# Substitutions in a helical minibinder against a YvlB N-terminal domain-containing protein

The target is a bacterial YvlB N-terminal domain-containing protein, and the sequence used here may represent a single domain. Its binding site spans several strands and the neighbouring helices and loops, combining aliphatic side chains with an aromatic ring and scattered charged groups.

Target sequence: MNEERMRILKMLEEGKISVEEATQLIEAVEAPRETEITSQGKPKWLKVRVTGGGSEKVNVNLPLSLARVALKFIPQQARGRMEAQGIDIDALLSAVTETKIGKLVEVQDGDEHVEIWIE

The binder has 75 residues arranged in three helices.

Starting binder sequence: SKNSPIYRALLLIMDILAGVGNLAAERVGPRGRRITRAMDRLIDRFMRARPSEADAIFREFSRLFNEAIRLLEAQ

Folding the sequences together gives this model.
């Protein structure tokens, strides 16, 4: 859809999102293009895996550019919940914005295992 | 149980993904707003649910997330 694509490009032009963010949003809106080119700049992902009882319960792969946008659009009730649980939203946003590669959360609780990371 | 790291991680993920639903509500209008409301209801259910119910609730939430993505793609 051209209107939504134009809105994404407008946000990029206004500096509200990065080139990488715009690319991921456009890919999420329409079919992939042959714009993936080179090199070292392959897309980064916010990844979540939860396993328990010998089975995978959660496997989420969110393009980092979409994660950045989603964090800006978090509903106020959700923000309140995150803060009430002691989640440092600013630290999470910083890690996603700065593309801090590596593990953000790793927890083992019996046969349940949670990993959240950027790669 | 509600203090388990896994419960907290799942809730965090749902809260982050709800941001995509809110984007759909802003860009797509009534269909996006219905998805956002459904996501909010599932988060409320997750907060009240027994651990055995968590997988099913998260799967339904994931389906709504994918629908939000499809609606944004159609714009």

All structures and changes in binding described here are computational predictions, not measurements. Each mutant is compared with the parent sequence, meaning the best design up to that point, and every substitution is in the binder.

## Helices 1 and 2 against the target's strands and helices

The predicted result for L10->S + I13->A is a large improvement. Both positions lie in helix 1 and face the target's strands. Binder L10 only grazes target V50 and V58, and the serine is similarly loose against V50 and V114. Binder I13 rests on target V48, whereas the alanine makes only light contact with V48, V50 and I116.

The binder also shifts, bringing its A9, L17 and V20 against target V107, V48 and L62, respectively, while binder P5 leaves target V107 and binder I16 leaves target L71. Smaller side chains may let the helix settle more favorably on the strands, although the effects of the two substitutions cannot be separated. Both are carried forward in the parent sequence.

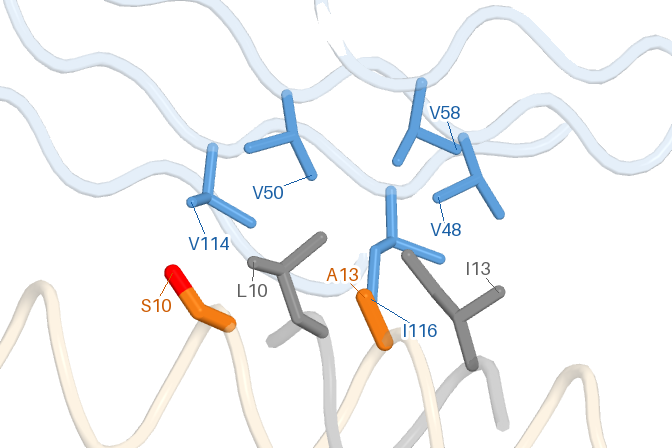
L10->S + I13->A, with the old side chains in gray, the new ones in orange, and target V48, V50, V58, V114 and I116 in blue. Only one of the repeated predictions is pictured each time, with dashes for its possible hydrogen bonds; the text goes by what most predictions agree on, which may be fewer bonds.

Predicted affinity for the M47->R mutant goes down. Binder M47, in helix 2, lies against target R81. The arginine keeps this contact but brings two positive charges close together, so repulsion is a likely cause. Binder A18 and N22 also lose their packing with target P75. The methionine is retained.

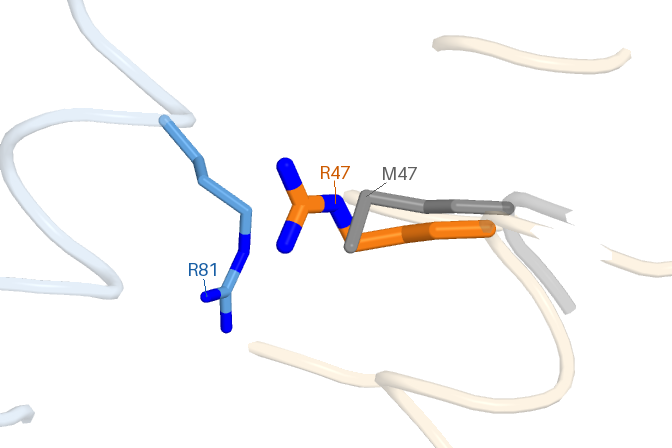
M47->R beside target R81.

For R8->D, the model expects binding to fall. Binder R8, in helix 1, leans on target Q85, and the aspartate preserves that contact and adds a hydrogen bond. Binder P5 and I16 regain target V107 and L71, but farther along the helix A18 and N22 part from target P75, and L23 from target A70. The local contacts do not explain the decline, which may reflect these distant losses or a poorly tolerated negative charge. The parent sequence is unchanged.

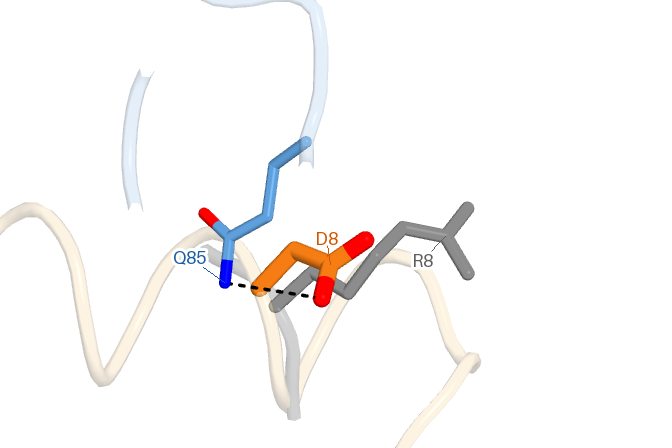
R8->D beside target Q85.

The predicted result for A9->H is a large setback. Binder A9 tucks its methyl group against target V107 and V114. Histidine touches the same valines, but the binder moves: its I6 loses target V107, H113 and V114 and meets V50 instead. New contacts from binder P5 to target D109 and from binder I16 to target L71 do not compensate. The ring is probably too bulky and polar for this hydrophobic spot, and the alanine stays.

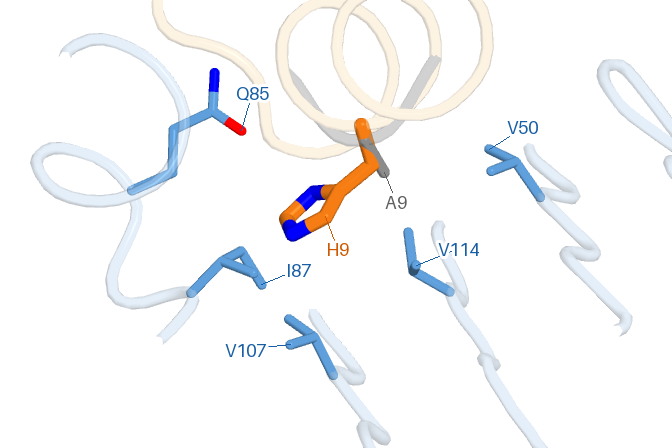
A9->H among target V50, Q85, I87, V107 and V114, with the old binder superimposed on the new pose.

Predicted affinity for the I16->Y + M47->V mutant goes down sharply. Binder I16, midway along helix 1, contacts target L92. The tyrosine instead reaches target L46, L71 and I74 and forms a hydrogen bond to the A67 backbone. In helix 2, the short valine hardly reaches target R81, on which the methionine rests.

Among other changes, binder N22 loses target P75, and binder S62 loses a hydrogen bond to the backbone of target K57. Crowding by the tyrosine, poorer packing by the valine, or both could be responsible. Neither substitution is kept.

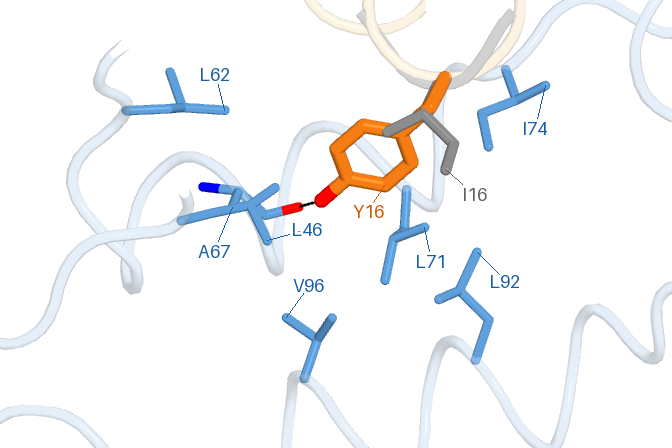
I16->Y near target L46, A67, L71, I74 and L92, with the old binder superimposed on the new pose.

## Helix 3 and the target-facing side of helix 1

For R70->E, the model expects binding to hold. This position lies near the end of helix 3, where neither side chain makes a persistent contact with the target. That probably explains why even a charge reversal has so little effect. The parent sequence keeps R70.

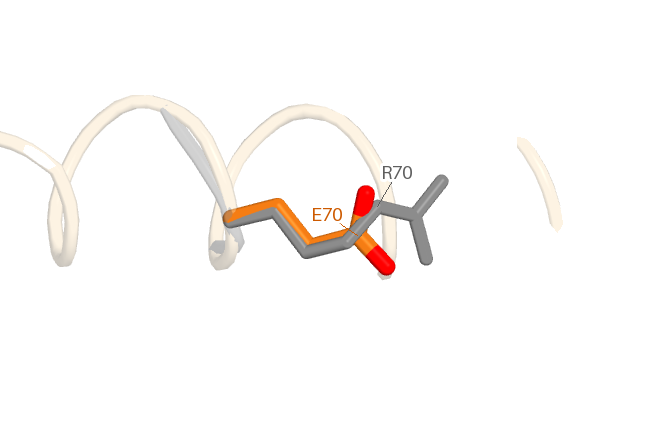
R70->E, with the old binder superimposed on the new pose and no target residue near enough to draw.

The predicted result for F58->L is an improvement. Binder F58, in helix 3, lies across target V50, K57 and V58, and the leucine retains K57 and V58. Elsewhere, binder I16 gains target M82, binder R59 gains target K57 and binder F65 gains target L62, while binder I6 loses target V114. A smaller side chain that is still hydrophobic appears to cover the strand while allowing its neighbours a better fit. L58 enters the parent sequence.

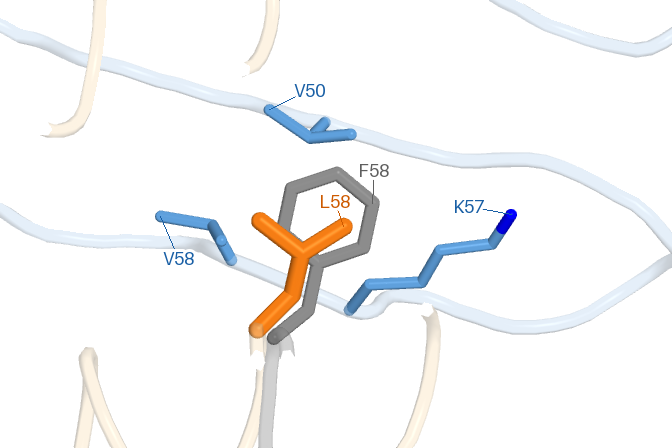
F58->L against target V50, K57 and V58.

Predicted affinity for the P5->I + D15->Q mutant goes down. At the start of helix 1, the isoleucine sits against target V107, which the proline only brushes, and binder I6 picks up target Q108. At binder position 15, glutamine preserves the packing with target A78 and M82 but, being uncharged, loses the aspartate's salt bridge to R81. The missing charge pair is a plausible cause, although neither substitution is tested alone. Both are set aside.

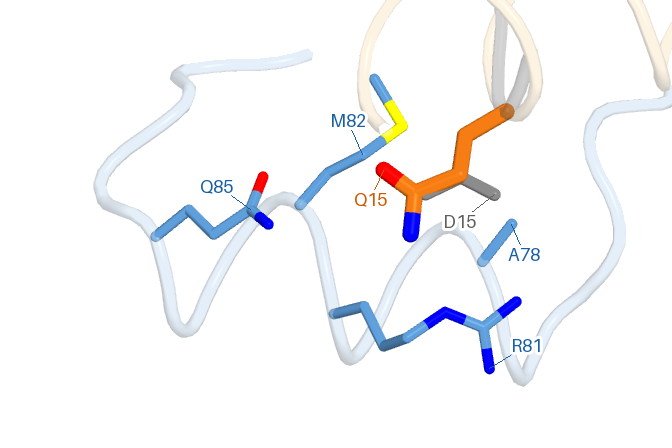
D15->Q near target A78, R81, M82 and Q85, with the old binder superimposed on the new pose.

For R8->Q + I16->L, the model expects binding to hold. The glutamine lies against target Q85 much as the arginine does. At binder position 16, leucine keeps target L92 and exchanges M82 for L71 and I116, while binder L12 gains target V105. This hydrophobic patch seems to accept either aliphatic isomer, unless the two substitutions offset each other. The parent sequence stands.

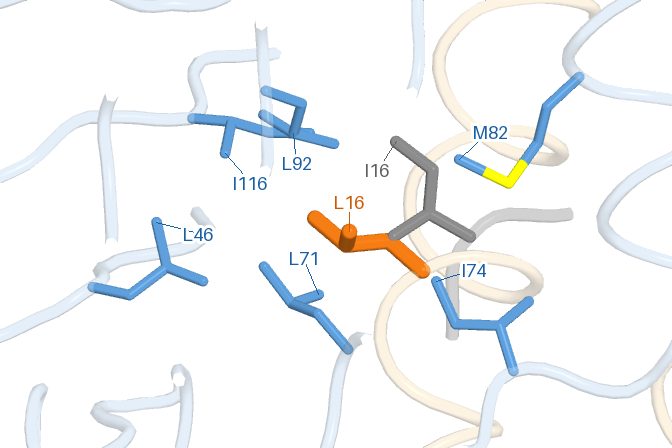
I16->L among target L46, L71, I74, M82, L92 and I116.

The predicted result for S10->F is a setback. Binder S10 only skims target V50 and V114. Phenylalanine presses against both and against target E112, and binder I6 recovers target V114. The added contacts give no direct reason for the loss, but a large ring here may hinder the seating of helix 1 on the strands. The serine is retained.

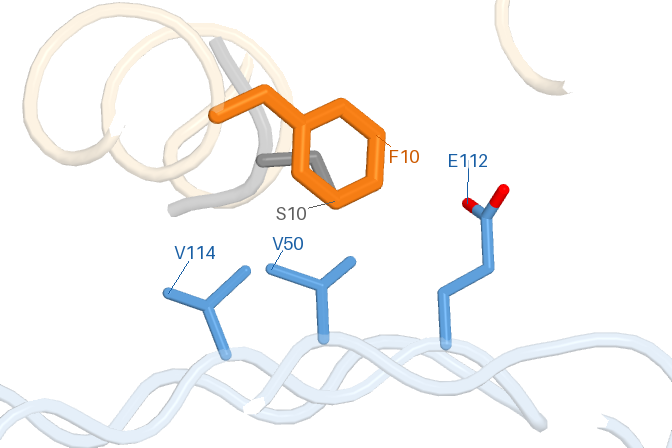
S10->F beside target V50, E112 and V114.

Predicted affinity for the F65->A mutant goes up. Binder F65, in helix 3, covers target V60 and L62, whereas the alanine makes only a glancing contact with V60. With the ring gone, binder S62 and N66 form hydrogen bonds to the backbone of target N59, and binder I69 takes over the contact with target L62. The phenylalanine probably holds the helix away from backbone groups that these polar side chains can otherwise reach. A65 joins the parent sequence.

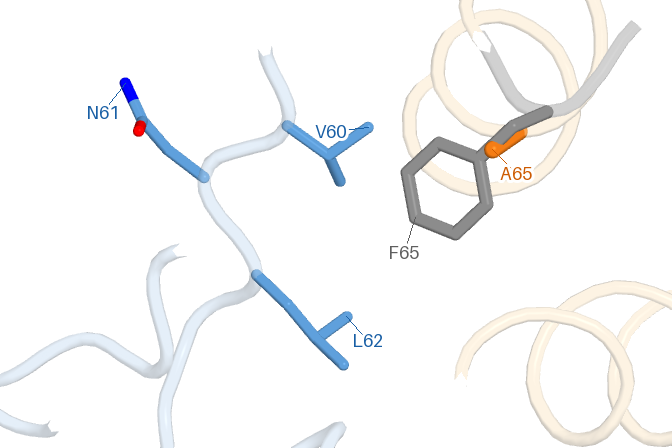
F65->A beside target V60, N61 and L62.

## The two ends of helix 1

For R8->Q alone, the model expects binding to hold. Both side chains rest on target Q85, and the glutamine adds a hydrogen bond to it without apparent benefit. A positive charge therefore seems unnecessary here, although the negatively charged aspartate is unfavorable. The parent sequence keeps R8.

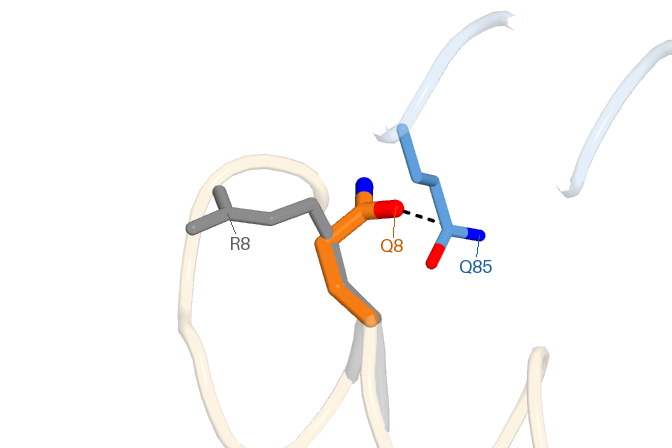
R8->Q beside target Q85.

The predicted result for N22->W is a neutral change. Binder N22, toward the far end of helix 1, touches target F73 and P75 and forms a hydrogen bond to the F73 backbone. Tryptophan touches the same residues without that bond. Its broader nonpolar surface may make up for the lost polar interaction. The substitution is not carried forward.

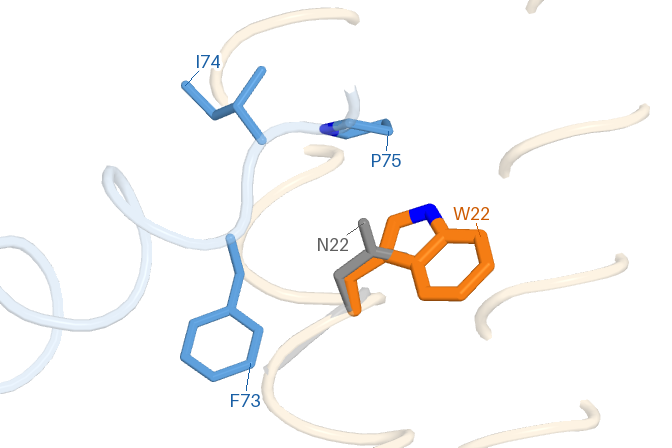
N22->W beside target F73, I74 and P75.

Predicted affinity for the L23->F mutant stays about the same. Leucine and phenylalanine both lie against V69, A70 and F73 on a target helix. This nonpolar surface apparently has room for a ring but offers it no new partner. Binder L23 is retained.

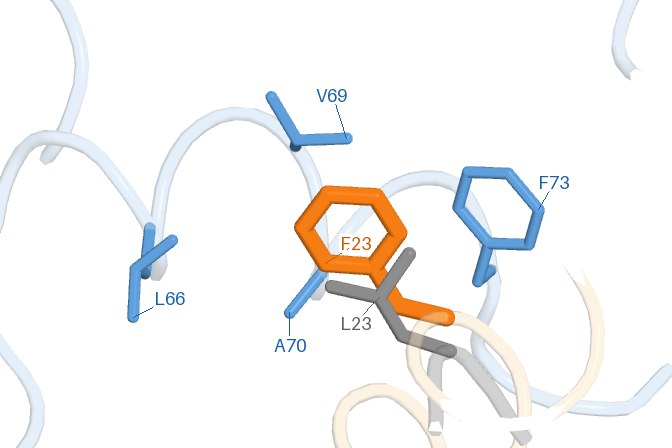
L23->F near target L66, V69, A70 and F73.

For P5->L + R8->Y, the model expects binding to hold. The leucine makes fuller contact with target V107 than the proline does, and the tyrosine takes the arginine's place against target Q85. Both positions appear tolerant, though opposing effects cannot be excluded. The acceptance of leucine at binder position 5 also fits the idea that the lost salt bridge underlies the earlier result for P5->I + D15->Q. The parent sequence is unchanged.

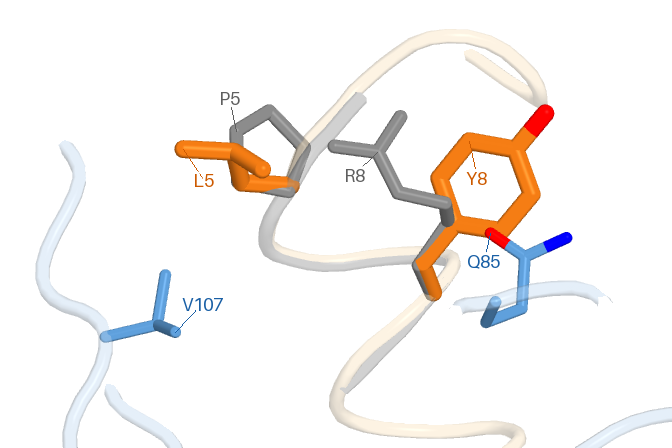
P5->L + R8->Y with target Q85 and V107.

The predicted result for I6->H is a neutral change. Binder I6 contacts target V107, D109, E112 and H113. Histidine keeps the last two, adds target V114 and forms a hydrogen bond to the backbone of target T51. Meanwhile, binder P5 meets target V107, and the positive charge of binder R59 approaches that of target K57. Gains and losses seem to balance, and the isoleucine stays.

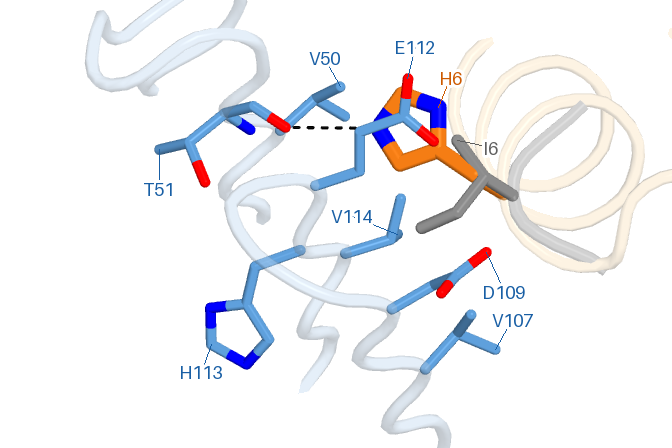
I6->H among target V50, T51, V107, D109, E112, H113 and V114.

## The interface as a whole

The best design in the series carries L10->S + I13->A + F58->L + F65->A. Its predicted binding is far better than that of the starting sequence, and its interface is modelled with confidence.

Final binder sequence: SKNSPIYRASLLAMDILAGVGNLAAERVGPRGRRITRAMDRLIDRFMRARPSEADAILREFSRLANEAIRLLEAQ

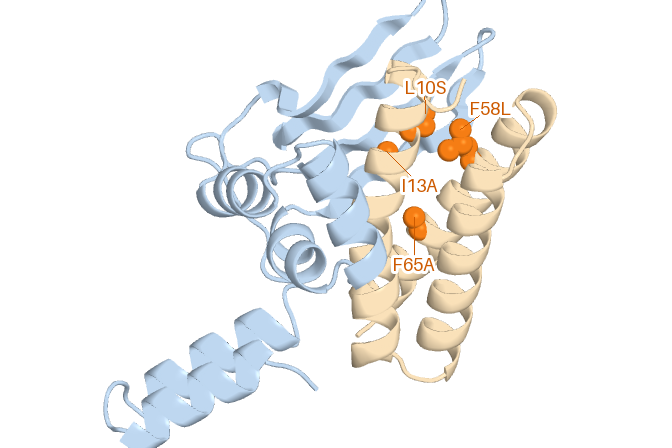
The final complex, with the target in pale blue, the binder in pale orange, and the side chains that differ from the start as orange spheres.

The predictions favor a binder whose helix 1 presents a long hydrophobic face. Binder A9 and L17 meet the valines of the target's strands, binder L12 and I16 meet target M82, I87 and L92, and binder V20 and L23 extend the contact to target L62, V69, A70 and F73. Toward the strands, restraint in size is favored: alanine at binder position 9, serine and alanine together at 10 and 13, leucine at 58 and alanine at 65. In this arrangement, the polar S62 and N66 of helix 3 can bond to the backbone of target N59. Target R81 appears best served by an acidic residue at binder position 15 and a long, uncharged one at 47.

Binder positions 6, 22, 23 and 70 tolerate the replacements tried, and position 8 accepts uncharged polar side chains. The predictions argue against rings at binder positions 9, 10, 58 and 65, aspartate at 8, arginine at 47, and the combination of tyrosine at 16 with valine at 47. On this target they appear to favor well-seated helices over extra contacts from any single large side chain.